# Side-chain replacements in a nanobody against a DUF1659 protein

Target, a DUF1659 domain-containing protein from Bacillota: MAVVDIKENVRLKLELDGGMDGNRQIIKSKILSKVKPTVENEDLYSVAQSLASLQTLPLFKVKRLEEIELKEE

Starting nanobody (VHH): EVQLVESGGGVVQPGGSLRLSCAASGFTFSSYHMSWVRQAPGKGPEWVSRINAISGYIYYADSVKGRFTISRDNSKNTLYLQMNSLRPEDTALYYCARWDDETNEFRSSSQGTLVTVSS

This is the structural model for those sequences.
Amino acid sequence: MAVVDIKENVRLKLELDGGMDGNRQIIKSKILSKVKPTVENEDLYSVAQSLASLQTLPLFKVKRLEEIELKEE
Amino acid sequence: EVQLVESGGGVVQPGGSLRLSCAASGFTFSSYHMSWVRQAPGKGPEWVSRINAISGYIYYADSVKGRFTISRDNSKNTLYLQMNSLRPEDTALYYCARWDDETNEFRSSSQGTLVTVSS
Repeated sequence: MAVVDIKENVRLKLELDGGMDGNRQIIKSKILSKVKPTVENEDLYSVAQSLASLQTLPLFKVKRLEEIELKEE
Repeated sequence: EVQLVESGGGVVQPGGSLRLSCAASGFTFSSYHMSWVRQAPGKGPEWVSRINAISGYIYYADSVKGRFTISRDNSKNTLYLQMNSLRPEDTALYYCARWDDETNEFRSSSQGTLVTVSS
């Protein structure tokens, strides 16, 4: 009996720098869904930079969100 | 172990200048947003300035804008705060803080460096 992993679609999460409100850092997020799980991190980061260039808030953080199903064979 | 060590504090006259340094170790300094925070005697912490590690964007509290300059040297793992035109109300314990992804806050475990502005 073996347990295997199944990689589902990746999501790209952009966290954008909304500035400071008093002592609080404001973060605004955008998510790109249904990214192929085989995408390399360098390419995904480049996509994040391109998406950020289409709006005014600077990048604060770029996340690759992965979901993996564990399944018995 | 994450370590932040501040230096450069001291006693100066009103109108004087000081440059604070924060030496960082135990993490990839260039990848983290950094800030300066101060705490005056008997008061709560007050955020002073922040520098974004990705974009380089800088924010200042209104109370210090135009007088203080935050900068970083990633090759030396060091954060700086240049403080000009110092006032008695700038008297405080100054410490640097690192962005913490788990709590979404700037956090520090350091002792800080004391700045006293007094005639």

The site spans target strand residues D17, G19, M20, Q25, I27, F60 and K61 and target loop residues N23, P58 and L59, mixing nonpolar surface with polar and charged groups. Each chain is numbered sequentially, without an antibody scheme, and residues belong to the nanobody unless marked as the target's.

All structures and outcomes here are model predictions, and none comes from an experiment. Each candidate is built on and compared with the template, the best design so far.

## Candidate 1: I54L, F106M, R107E

Per the model, combining I54L, F106M and R107E probably impairs recognition severely. In the template, I54 rests against target L59 and F60, F106 grazes target Q25, and R107 has no stable contact. The candidate cannot be placed reliably. Leucine's different branching may fit poorly, but its effect is not isolated.

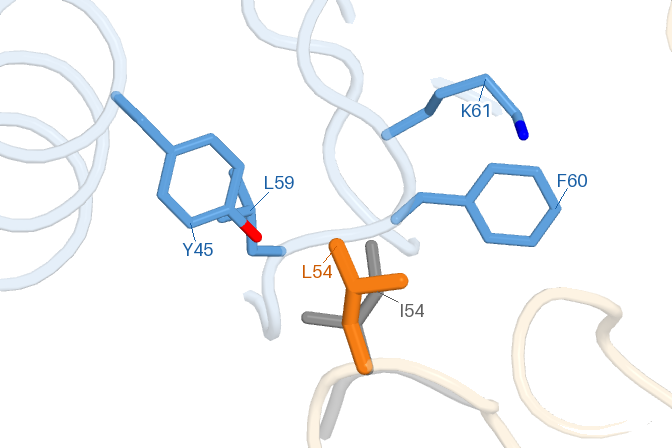
I54L, with the old side chain gray, the new one orange, and target Y45, L59, F60 and K61 blue. Each close-up shows one of several predicted models, with close polar atoms joined by dashes; the text counts only contacts that most of the models share.

## Candidate 2: S31D, H33P, N52Q

In the S31D/H33P/N52Q variant, predicted binding is far weaker than in the template, and no dependable pose emerges. S31 has no lasting contact, but H33 hydrogen-bonds to the target F60 backbone, and N52 to target D17 and the target L59 backbone. Proline lacks histidine's polar ring and glutamine is longer than asparagine, so either could disrupt this network.

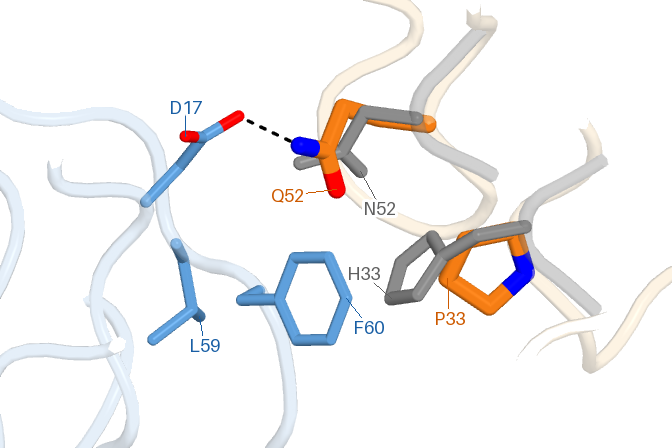
N52Q and H33P beside target D17, L59 and F60.

## Candidate 3: H33W, R50K, S55R

Incorporating H33W, R50K and S55R is expected to reduce affinity. In the template, H33 lies against target F60, S55 meets target P58, and R50 forms a salt bridge with target D17 and a hydrogen bond with target Q25. The new pose is uncertain, though added bulk at 33 or 55 could crowd the interface.

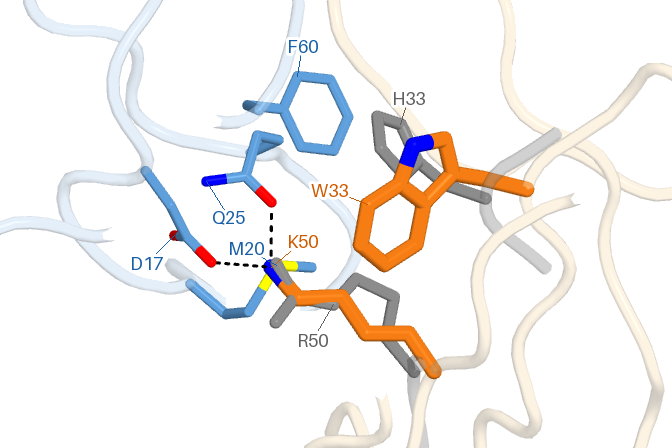
R50K and H33W with target D17, M20, Q25 and F60.

## Candidate 4: R50K, Y57F

The predicted effect of R50K and Y57F on binding is favorable. Lysine preserves arginine's bonds to target D17 and Q25, and F57 covers target P58 without tyrosine's hydroxyl. Nearby, Y59 trades contact with target M20 for target D17. The smaller cation may let this region settle better. Both replacements enter the template.

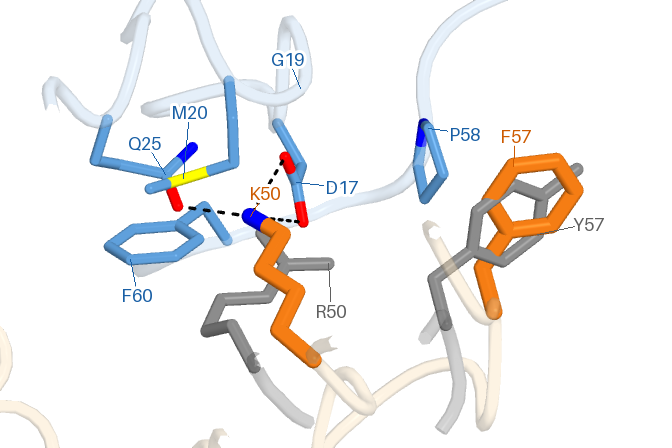
R50K and Y57F with target D17, M20, Q25 and P58.

## Candidate 5: Y32S, K50R

Per the model, pairing Y32S with K50R probably impairs recognition. Neither residue at 32 engages the target steadily. Arginine keeps the bonds to target D17 and Q25, but Y59 loses its packing against target D17. This mirrors candidate 4 and suggests a preference for lysine, although Y32S could act indirectly.

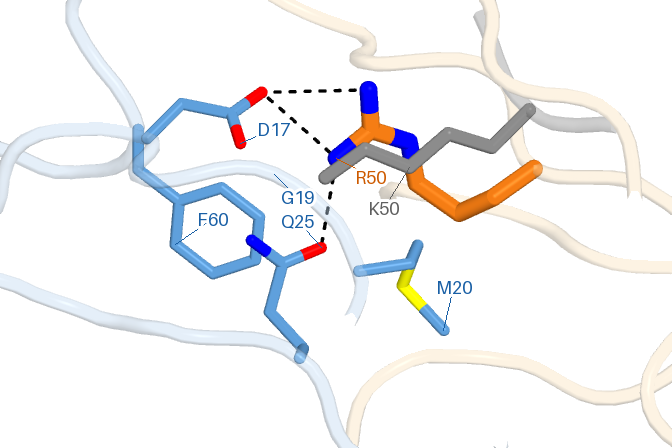
K50R near target D17, G19, M20 and Q25.

## Candidate 6: W99N

In the W99N variant, computed binding is much weaker than in the template. The indole of W99 spreads across target Q25, I27 and F60, whereas the asparagine variant has no reliable placement. A small polar amide probably cannot cover this broad, largely nonpolar strand surface.

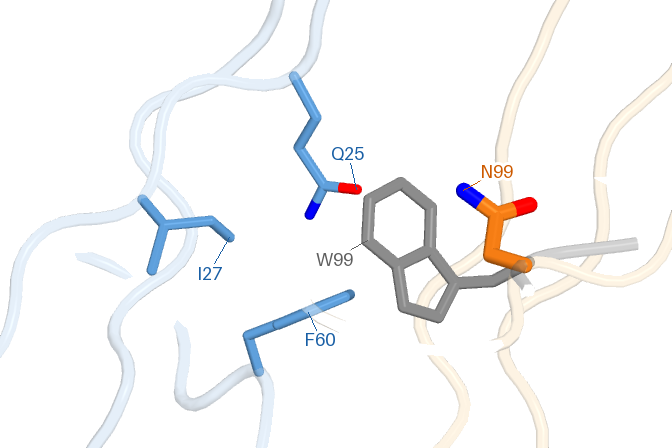
W99N facing target Q25, I27 and F60.

## Candidate 7: N52F, I54L, S55M

Incorporating N52F, I54L and S55M is predicted to reduce affinity sharply, leaving the pose unresolved. Phenylalanine cannot reproduce the hydrogen bonds from N52 to target D17 and L59. The other replacements reshape the side chain against target L59 and F60 and add bulk where S55 skims target P58. Any of them could contribute.

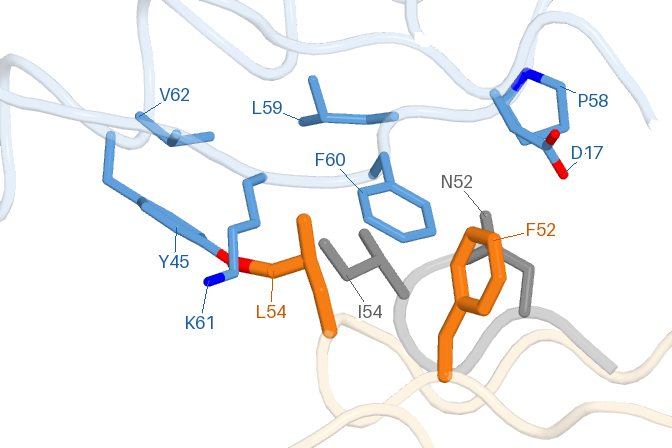
I54L and N52F with target D17, P58, L59 and F60.

## Candidate 8: I54P

The modelled effect of I54P on binding is detrimental. Proline gives up isoleucine's packing against target L59 and F60 and only brushes Y45 in a target helix. N52 also loses its hydrogen bond to the target L59 backbone, suggesting that position 54 helps align its neighbor.

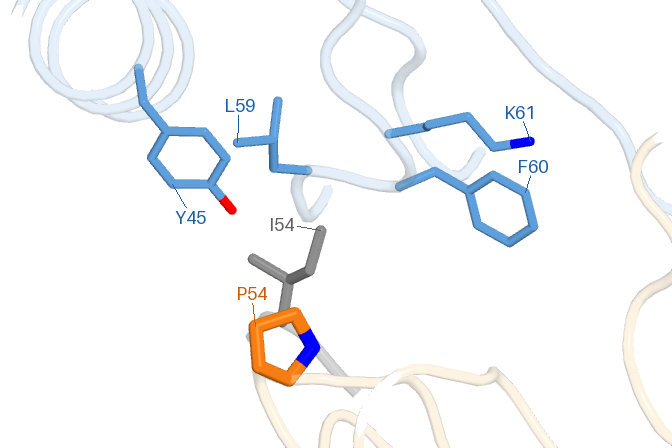
I54P near target Y45, L59 and F60.

## Candidate 9: Y59F, D101Q

Per the model, Y59F with D101Q probably impairs recognition. F59 retains tyrosine's packing against target D17 and G19 and also reaches target P58. Q101 touches and hydrogen-bonds to target K61, but lacks aspartate's salt bridge. Losing that charge pair is a plausible cause, though the missing hydroxyl at 59 may also matter.

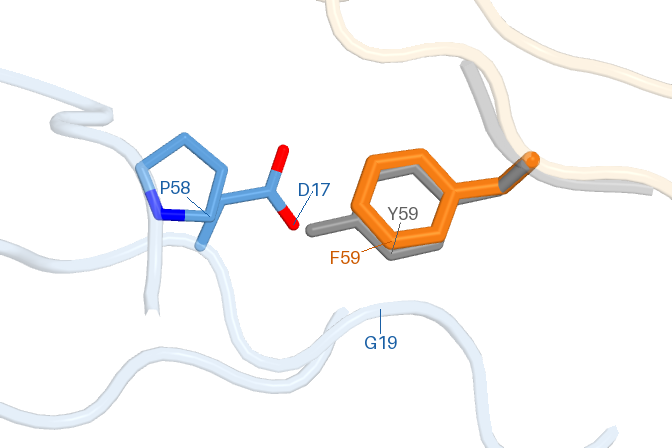
Y59F beside target D17, G19 and P58.

## Candidate 10: Y59H

In the Y59H variant, predicted binding is weaker than in the template. Histidine stays against target G19 but no longer covers target D17, and I54 loses contact with target F60. The smaller ring appears to fill this site less well.

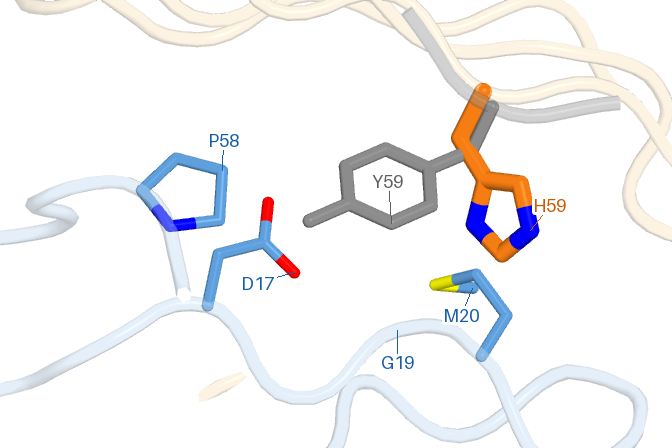
Y59H with target D17, G19, M20 and P58.

## Candidate 11: I58K

Incorporating I58K is expected to boost affinity. Neither side chain makes a persistent target contact, so direct contacts do not explain the gain. Lysine may be better suited to a position facing solvent. K58 joins the template.

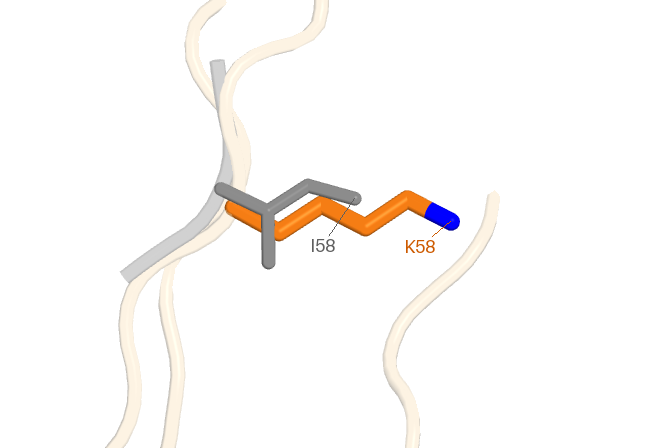
I58K, with no target residue close enough to draw.

## Candidate 12: S55I, Y59L, F106I

The predicted effect of S55I, Y59L and F106I on binding is strongly detrimental. In the current template, S55 grazes target P58, F106 lies against target M20, and Y59 covers target D17 and G19 while hydrogen-bonding to that aspartate. The candidate has no trustworthy pose, perhaps because of the lost aromatic rings or crowding at 55.

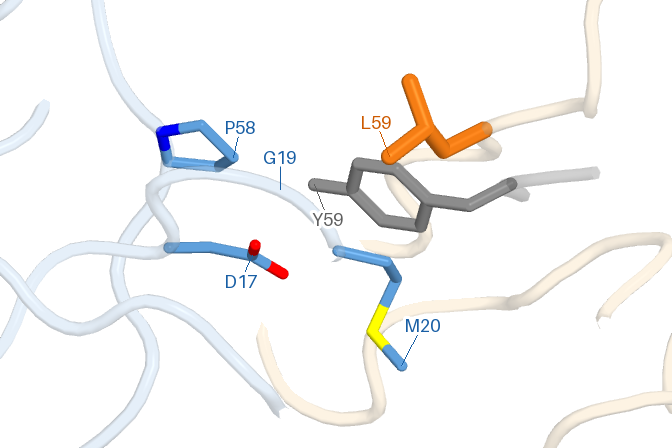
Y59L near target D17, G19, M20 and P58.

## Candidate 13: K50Y, W99Q, D101E

Per the model, combining K50Y, W99Q and D101E probably impairs recognition severely, and the binding mode becomes uncertain. The replacements remove the cation paired with target D17, remove the indole over target Q25, I27 and F60, and lengthen the acid facing target K61. Candidate 6 suggests that losing tryptophan could suffice.

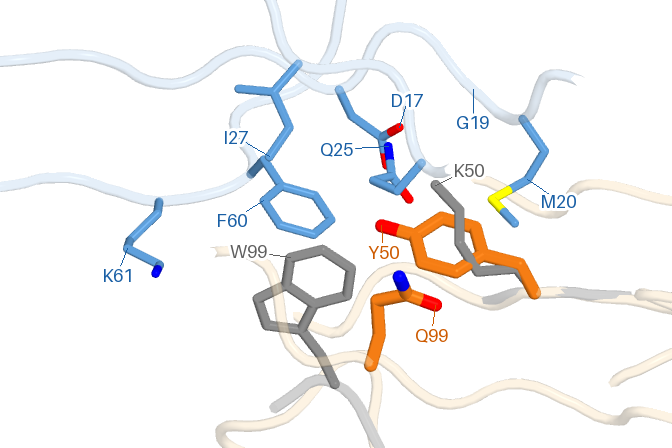
K50Y and W99Q laid onto the template's pose, with target D17, Q25, I27 and F60.

## Candidate 14: F57N, Y59F, F106Y

In the F57N/Y59F/F106Y variant, computed binding is about as strong as in the template, which is retained. N57 maintains contact with target P58. F59 keeps its packing but loses the hydrogen bond to target D17, while Y106 stays on target M20 and adds a hydrogen bond to target Q25. These changes may offset each other.

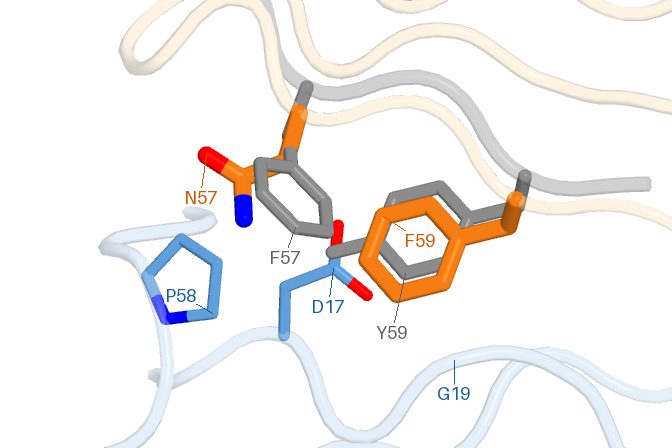
Y59F and F57N beside target D17, G19 and P58.

## Candidate 15: F57D

Incorporating F57D is predicted to leave affinity essentially unchanged. Aspartate largely relinquishes target P58 and Y59 loses its hydrogen bond to target D17, but S55 now rests against that proline, possibly compensating. A ring at 57 seems dispensable. The template keeps F57.

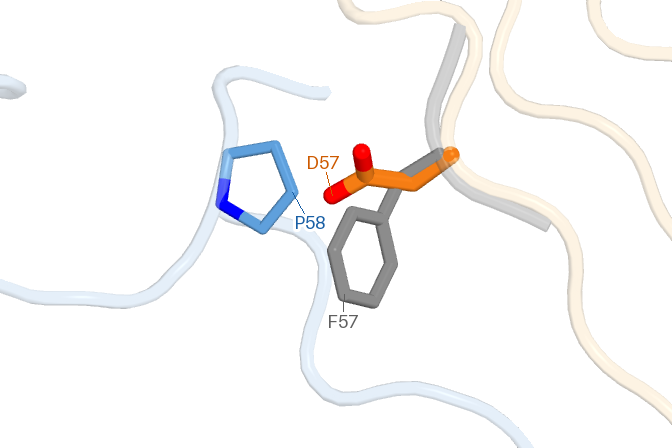
F57D next to target P58.

## Candidate 16: I54R

The modelled effect of I54R on binding is strongly detrimental, and no credible pose results. A long, charged side chain is probably a poor substitute for compact isoleucine against nonpolar target L59 and F60, particularly with positively charged target K61 nearby.

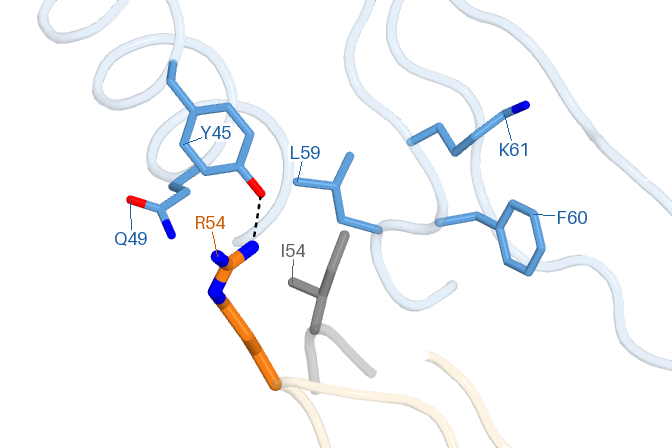
I54R among target Y45, Q49, L59, F60 and K61.

## Candidate 17: F57D, E105D, F106W

Per the model, combining F57D, E105D and F106W probably enhances recognition. W106 keeps phenylalanine's contact with target M20 and extends onto target Q25, while neither acid at 105 has a steady partner. The contact shifts of candidate 15 recur, and W47 loses its packing against target N23. Since F57D alone is neutral, the larger ring is the likeliest source of the gain, although E105D cannot be excluded. All three replacements are kept.

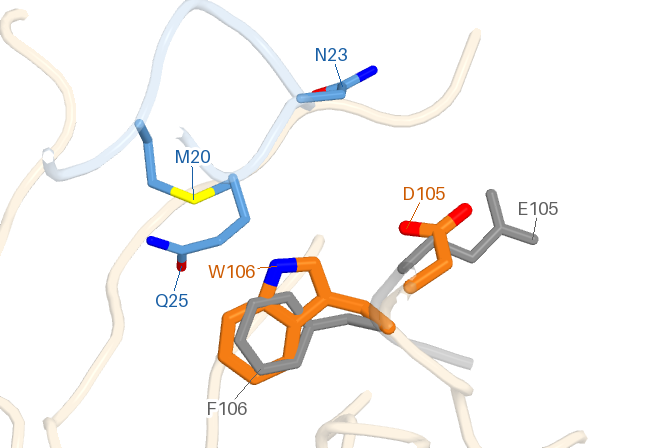
F106W and E105D with target M20, N23 and Q25.

## Resulting design

Candidate 17 is the best overall, with predicted binding far better than that of the starting nanobody and a confidently modelled interface. Relative to the start, it carries R50K, Y57D, I58K, E105D and F106W.

Final sequence: EVQLVESGGGVVQPGGSLRLSCAASGFTFSSYHMSWVRQAPGKGPEWVSKINAISGDKYYADSVKGRFTISRDNSKNTLYLQMNSLRPEDTALYYCARWDDETNDWRSSSQGTLVTVSS

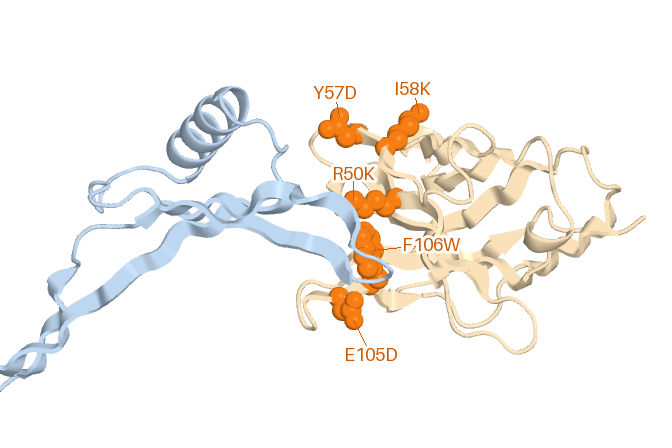
The final complex, with the target pale blue, the nanobody pale orange, and side chains that differ from the start as orange spheres.

## What the target asks of a binder

The predictions favor well-fitted nonpolar and aromatic surfaces. Single replacements support tryptophan at 99 over target Q25, I27 and F60, isoleucine at 54 against target L59 and F60, and tyrosine rather than histidine at 59 over target D17 and G19. Less directly, the results favor a large aromatic at 106 over target M20 and Q25.

Around these, the favored design pairs K50 with target D17 and D101 with target K61, while H33 and N52 hydrogen-bond to the target backbone. These positions are varied only in combinations, so their individual weights are uncertain. W47, never varied, contacts target M20, and both its backbone and that of P45 hydrogen-bond to target N23. Position 57 accepts polar residues, and lysine is preferred to isoleucine at 58.

The predictions argue against small polar residues at 99 and proline or arginine at 54. More tentatively, they disfavor leucine at 54, added bulk at 33, 52 or 55, and removal of the charges facing target D17 and K61.